# Reading a minibinder's interface with deoxyhypusine hydroxylase

Target, deoxyhypusine hydroxylase: MFALRNLGDEEAVLALGDGLQCSSALFRHEIGYVLGQMQHPAAVPALRAALECSGESPMVRHEAAEALGSIGKEECLAVLQQFRGDGERVVKESCEVALDMLEYENSGQFQYADELVRLQG

Starting minibinder, 70 residues: MSRRELFRRLKIRFHELFREHIDSDREEAIRLFKEFAASLSDSPFVRRIIEYFLRSMRVMFEDVEEERAR

Folding the sequences together gives this model.
Amino acid sequence: MFALRNLGDEEAVLALGDGLQCSSALFRHEIGYVLGQMQHPAAVPALRAALECSGESPMVRHEAAEALGSIGKEECLAVLQQFRGDGERVVKESCEVALDMLEYENSGQFQYADELVRLQG
Amino acid sequence: MSRRELFRRLKIRFHELFREHIDSDREEAIRLFKEFAASLSDSPFVRRIIEYFLRSMRVMFEDVEEERAR
């Protein structure tokens, strides 16, 4: 059942991912936004590639980071952690927010100490 | 409601305001987002996300301006 649902969404997600090659940064940002709203794991490779591209617009990179956090797969952790130190503040902060979403759902696994204390308390 | 769902709701409103004001006054977009966010719960997560979106909106408008200058 869940596999059949993913099949239809996967085709749409991969087609949208091709839009990340458009020359317009605004359009690429829009694709990242839509992929984050769909929350489908098939989007992860395209979003990682956008976030990893240092030459990509910060507008697009931060959107990719947010989308990865919204998808919430464990495989998103490494790239988000890698770019939480990025020189672009908006990219850095998007990675921090995305990690916060992932860490909360995994409860107690990652470290922002105030949240862990509250959960244990 | 999960943190991801709350973030998603805020992101939808943020995106609407960004699109509506992309060619106009960014301060109006910021003001309207603050008004919307004030109607939501006052959790530490919501406050942090509001500040995050306010900072990111500034950068996004600057990037649009830079692209137009080309």

Binder helices 1 and 3 face a mostly helical site, where the target mixes acidic residues (E30, E63, E66, E93) with nonpolar ones (L26, M59, V90, V97, M101). All structures and binding effects here are computed rather than measured, and may be mistaken.

## Variant 1

Q: How do M to G at position 60 and V to A at position 64 alter the interaction?

A: The predicted interaction is essentially unaltered. In helix 3, binder M60 rests against target H29 and H62, while V64 grazes target M59. Neither smaller replacement keeps a steady contact, and the binder shifts. The starting design remains the running best.

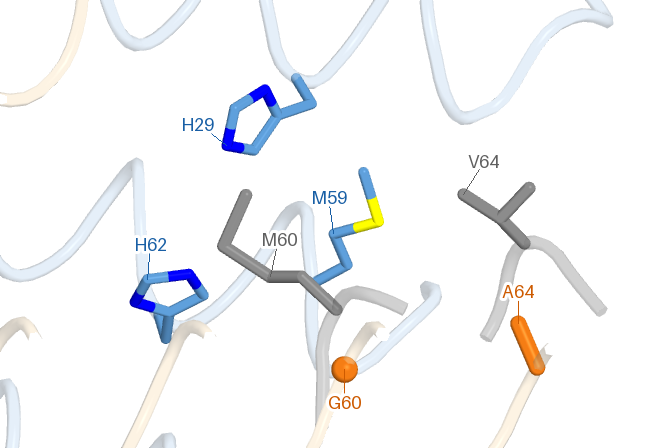
M to G at position 60 and V to A at position 64, with old side chains gray, new ones orange, and target H29, M59 and H62 blue. Each close-up shows one of several predicted models, with close polar atoms joined by dashes; the text follows the consensus of the predictions, so the two can differ.

## Variant 2

Q: Weaker or stronger: the binder with F to L at position 7 and R to K at position 55?

A: Weaker, by prediction, so both are dropped. In helix 1, F7 touches target E66, V97 and M101, whereas leucine reaches only M101. In helix 3, K55 keeps the salt bridge to target E93 but loses the packing there. Either loss could matter.

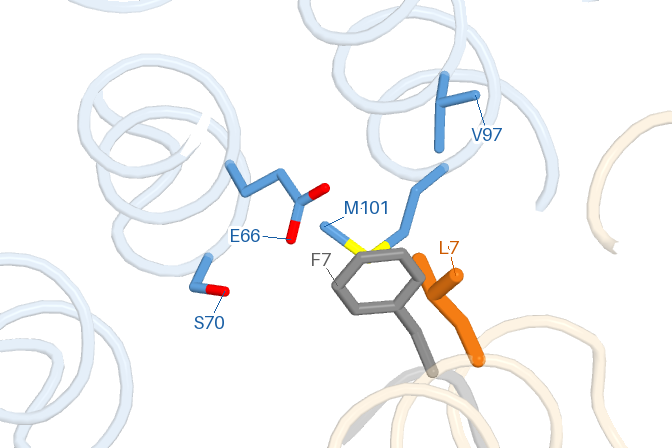
F to L at position 7, near target E66, V97 and M101.

## Variant 3

Q: If F to Y at position 7 and S to A at position 56 were the only differences from the running best, would binding remain the same?

A: No, predicted binding would increase greatly, and this becomes the running best. Tyrosine keeps a ring against target M101 and adds a hydroxyl that hydrogen-bonds to target E66. Position 56, in helix 3, only brushes target H62 and V90 either way. The new bond is a plausible cause, though neither swap is tested alone.

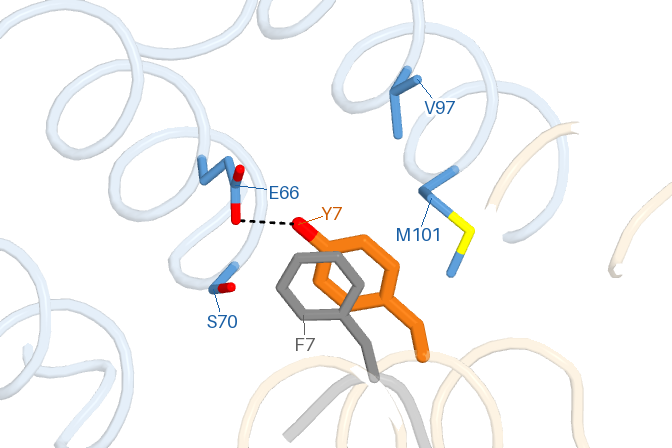
F to Y at position 7, near target E66, V97 and M101.

## Variant 4

Q: Does D to V at position 63 improve recognition of the target?

A: Yes, modelled recognition improves, and the swap is kept. This helix 3 position gives up hydrogen bonds to target S57 and the M59 backbone but still packs against M59. A nonpolar side chain probably suits that methionine better than a charge does.

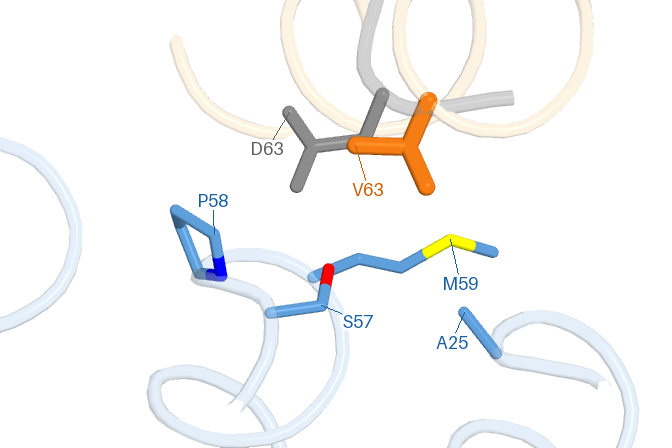
D to V at position 63, near target S57, P58 and M59.

## Variant 5

Q: Would R to M at position 19 and Y to L at position 52 help or hurt?

A: Neither, really, in the prediction, so the running best stands. In helix 1, M19 packs against target E30, which arginine only grazes here. In helix 3, L52 loses tyrosine's hydrogen bonds to target H62 and E66 but still lies against E93, S94 and V97. Gains and losses may cancel.

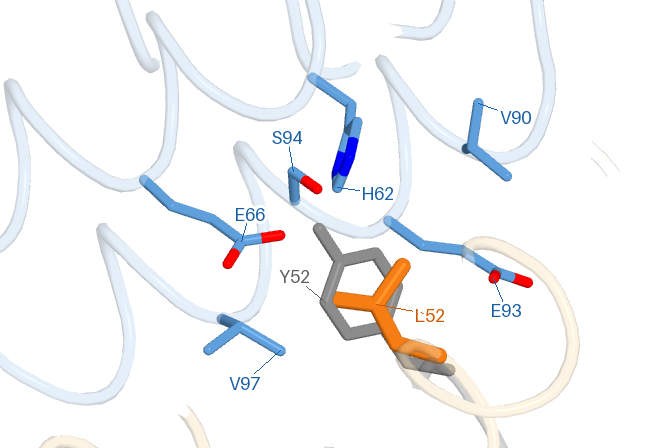
Y to L at position 52, near target H62, E66, E93 and V97.

## Variant 6

Q: How do A to S at position 56 and M to L at position 60 alter the interaction?

A: The predicted interaction is diminished, and neither is kept. Serine, like alanine, hardly reaches target H62 and V90. L60 stays against target M59 but trades H29 for H62. These contacts do not reveal which swap is responsible.

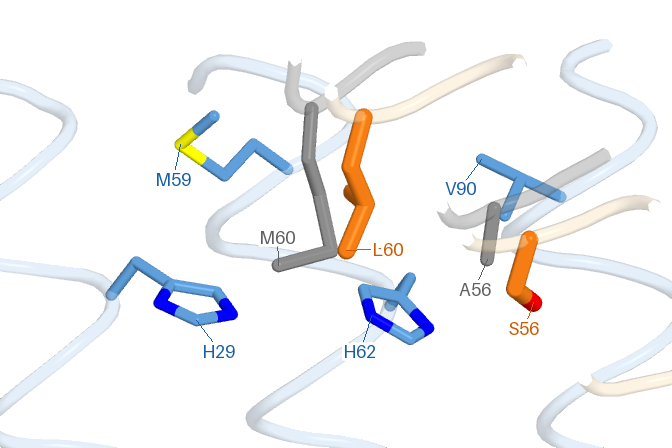
M to L at position 60 and A to S at position 56, near target H29, M59, H62 and V90.

## Variant 7

Q: Weaker or stronger: the binder with M to K at position 60?

A: Weaker, as computed, so methionine stays. Lysine retains the packing against target H29 and M59, adding hydrogen bonds to H29 and H62 and a salt bridge to target E63. Those bonds may not repay the cost of pulling a charge out of water.

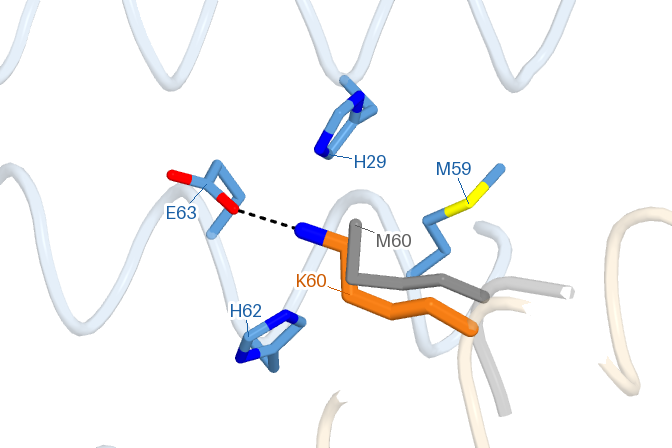
M to K at position 60, near target H29, M59, H62 and E63.

## Variant 8

Q: If H to N at position 15 and E to D at position 67 were the only differences, would binding remain the same?

A: No, predicted binding would decrease, so both are dropped. In helix 1, N15 still touches target Y33 but loses histidine's hydrogen bond and packing with E30. In helix 3, D67 loses glutamate's hydrogen bond to the target A25 backbone. Both replacements may be too short.

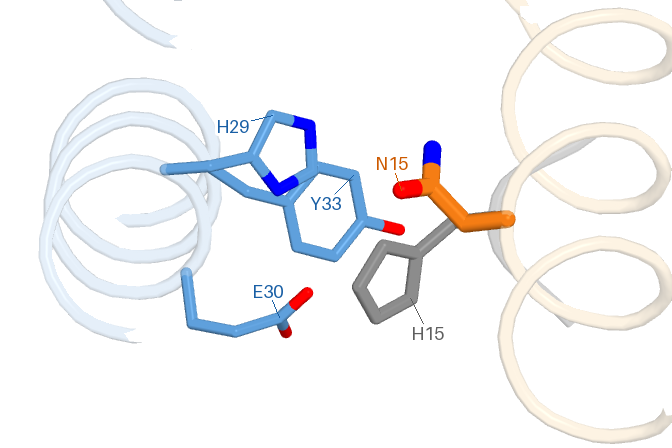
H to N at position 15, near target H29, E30 and Y33.

## Variant 9

Q: Do K to R at position 11 and E to Q at position 67 improve recognition?

A: No, modelled recognition worsens, and the running best stands. In helix 1, R11 keeps lysine's salt bridges to target E63 and E66 and adds a hydrogen bond to target S70. However, binder Y7 and H15 lose their bonds to target E66 and E30, respectively, perhaps disturbed by the bulkier arginine. Q67 also loses the backbone bond to target A25.

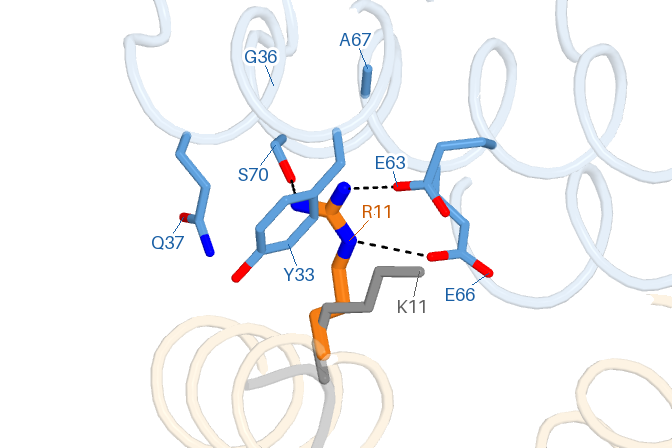
K to R at position 11, near target Y33, E63, E66 and S70.

## Variant 10

Q: Would S to E at position 43 and V to R at position 59 help or hurt?

A: They are predicted to help, and both join the running best. Binder R59, in helix 3, keeps valine's packing against target V90 while its charged tip forms a salt bridge with target E88. Loop position 43 has no lasting target contact before or after, so arginine is the likelier contributor, though it is not tested alone.

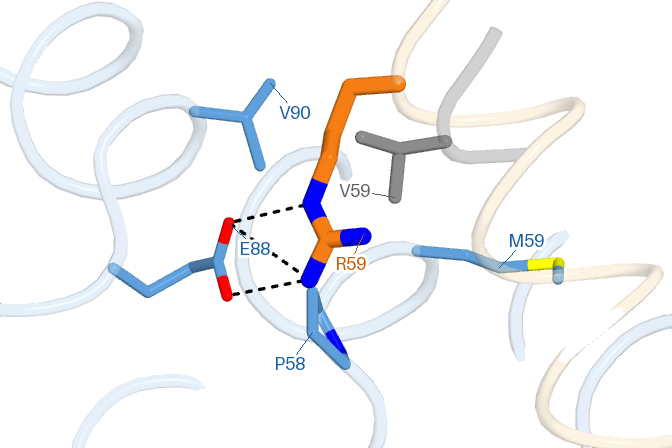
V to R at binder position 59, near target P58, M59, E88 and V90.

## Variant 11

Q: How do K to H at position 11 and Y to L at position 52 alter the interaction?

A: The predicted interaction is greatly diminished, and both are dropped. Histidine, usually uncharged, replaces lysine's salt bridges to target E63 and E66 with hydrogen bonds. L52 loses the hydrogen bonds to target H62, E66 and S94. Weakening two links to this acidic patch at once may explain the large drop.

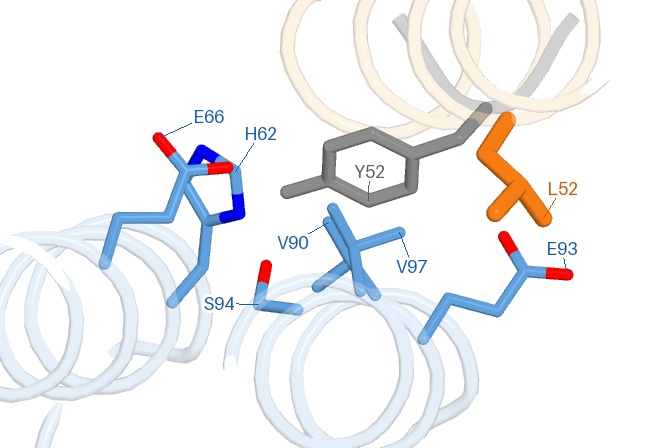
Y to L at position 52, near target H62, E66, S94 and V97.

## Variant 12

Q: Weaker or stronger: the binder with K to H at position 11 and I to A at position 49?

A: Weaker, by prediction, so neither is kept. H11 again forfeits the salt bridges to target E63 and E66. In helix 3, alanine scarcely reaches target V97, where isoleucine packs. Lost charge and lost nonpolar contact could both contribute.

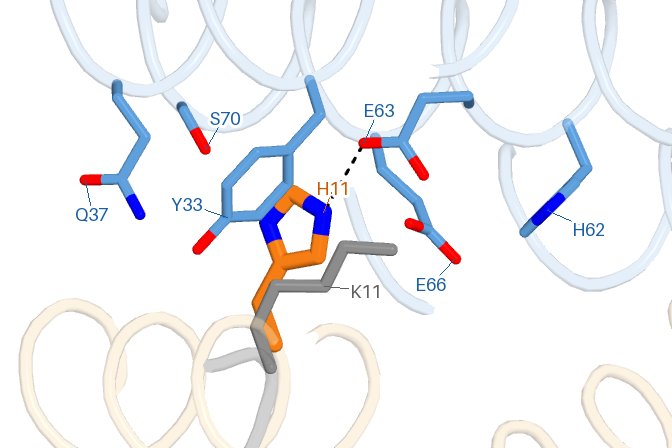
K to H at position 11, near target Y33, E63 and E66.

## Variant 13

Q: If Y to L at position 52 and M to S at position 60 were the only differences, would binding remain the same?

A: No, computed binding would decrease, and the running best stands. L52 keeps tyrosine's packing partners but none of its hydrogen bonds. S60 touches target M59 but loses H62 and V90. Both swaps withdraw contact from target H62, which may make the pair costly.

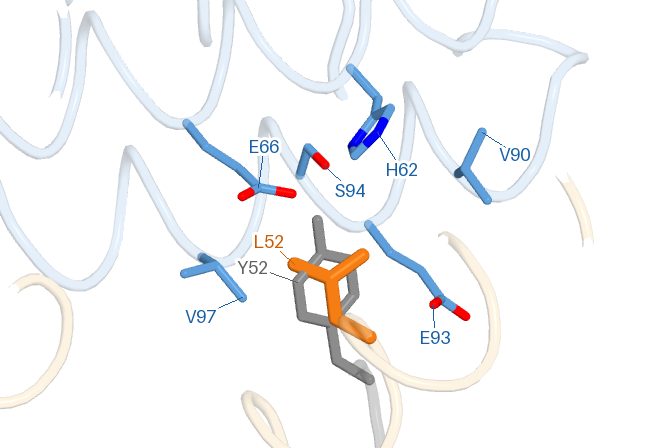
Y to L at position 52, near target H62, E66, E93 and S94.

## Variant 14

Q: Do F to Y at position 18 and E to I at position 67 improve recognition?

A: No; predicted recognition is about the same, and neither is kept. In helix 1, Y18 retains phenylalanine's contact with target H29 and adds M59. Position 67 only skims target A25 with either residue, suggesting it contributes little in this design.

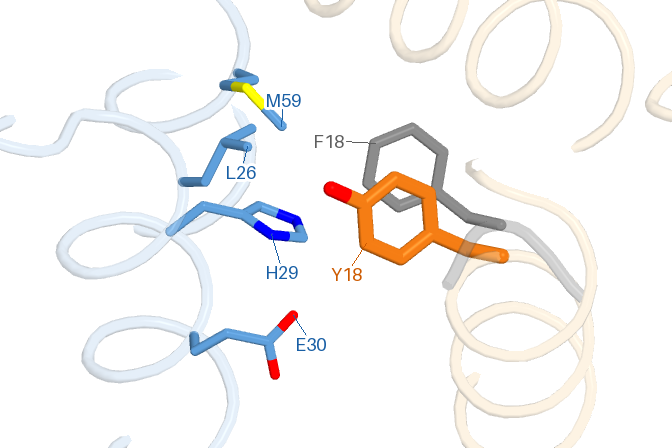
F to Y at position 18, near target L26, H29, E30 and M59.

## Variant 15

Q: Would R to Y at position 8 help or hurt?

A: Neither, really, as modelled, so arginine stays. In helix 1, R8 just brushes target Q37, whereas tyrosine hydrogen-bonds to target Q39 and S70. The contacts do not explain why no gain follows.

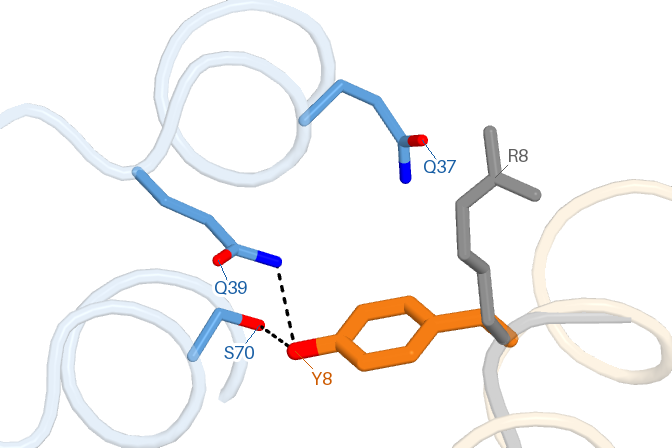
R to Y at position 8, near target Q37, Q39 and S70.

## Variant 16

Q: How do I to N at position 49 and R to Q at position 59 alter the interaction?

A: The predicted interaction is diminished, and both are dropped. N49 adds a hydrogen bond to target D100 but sets a polar group against nonpolar V97. Binder Q59 still touches target V90 but loses the salt bridge to E88. Either change could account for the decline.

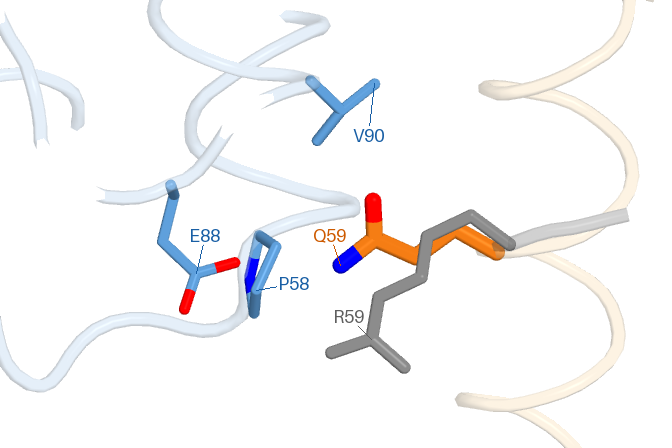
R to Q at position 59, near target P58, E88 and V90.

## The overall best design

Variant 10 is the overall best: MSRRELYRRLKIRFHELFREHIDSDREEAIRLFKEFAASLSDEPFVRRIIEYFLRAMRRMFEVVEEERAR

It carries Y7, E43, A56, R59 and V63, and is predicted to bind far better than the start, with a confidently modelled interface.

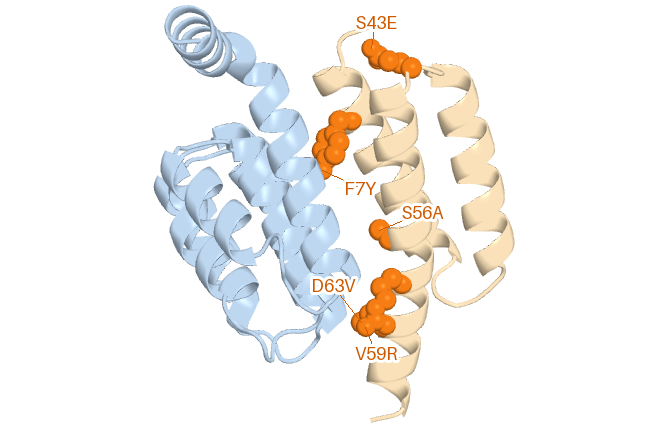
The final complex, with the target pale blue, the binder pale orange and side chains that differ from the start as orange spheres.

## What this target wants

On binder helix 1, the predictions favor polar groups aimed at the target's glutamates: a hydroxyl-bearing ring at position 7 for E66, lysine at 11 for E63 and E66, and histidine at 15 for E30.

On helix 3, they favor nonpolar I49 against target V97, nonpolar M60 and V63 around target M59, and a long, positive R59 reaching target E88. Y52 links target H62, E66 and S94, although leucine is tolerated in one pairing. Most of these preferences are inferred from paired swaps.

The predictions discourage replacing K11, placing lysine at position 60, shrinking I49 or making it polar, and removing Y52 together with K11 or M60. Yet glycine at 60 is tolerated alongside A64 when the binder shifts, so context matters. Extra hydrogen bonds alone do not ensure better predicted binding.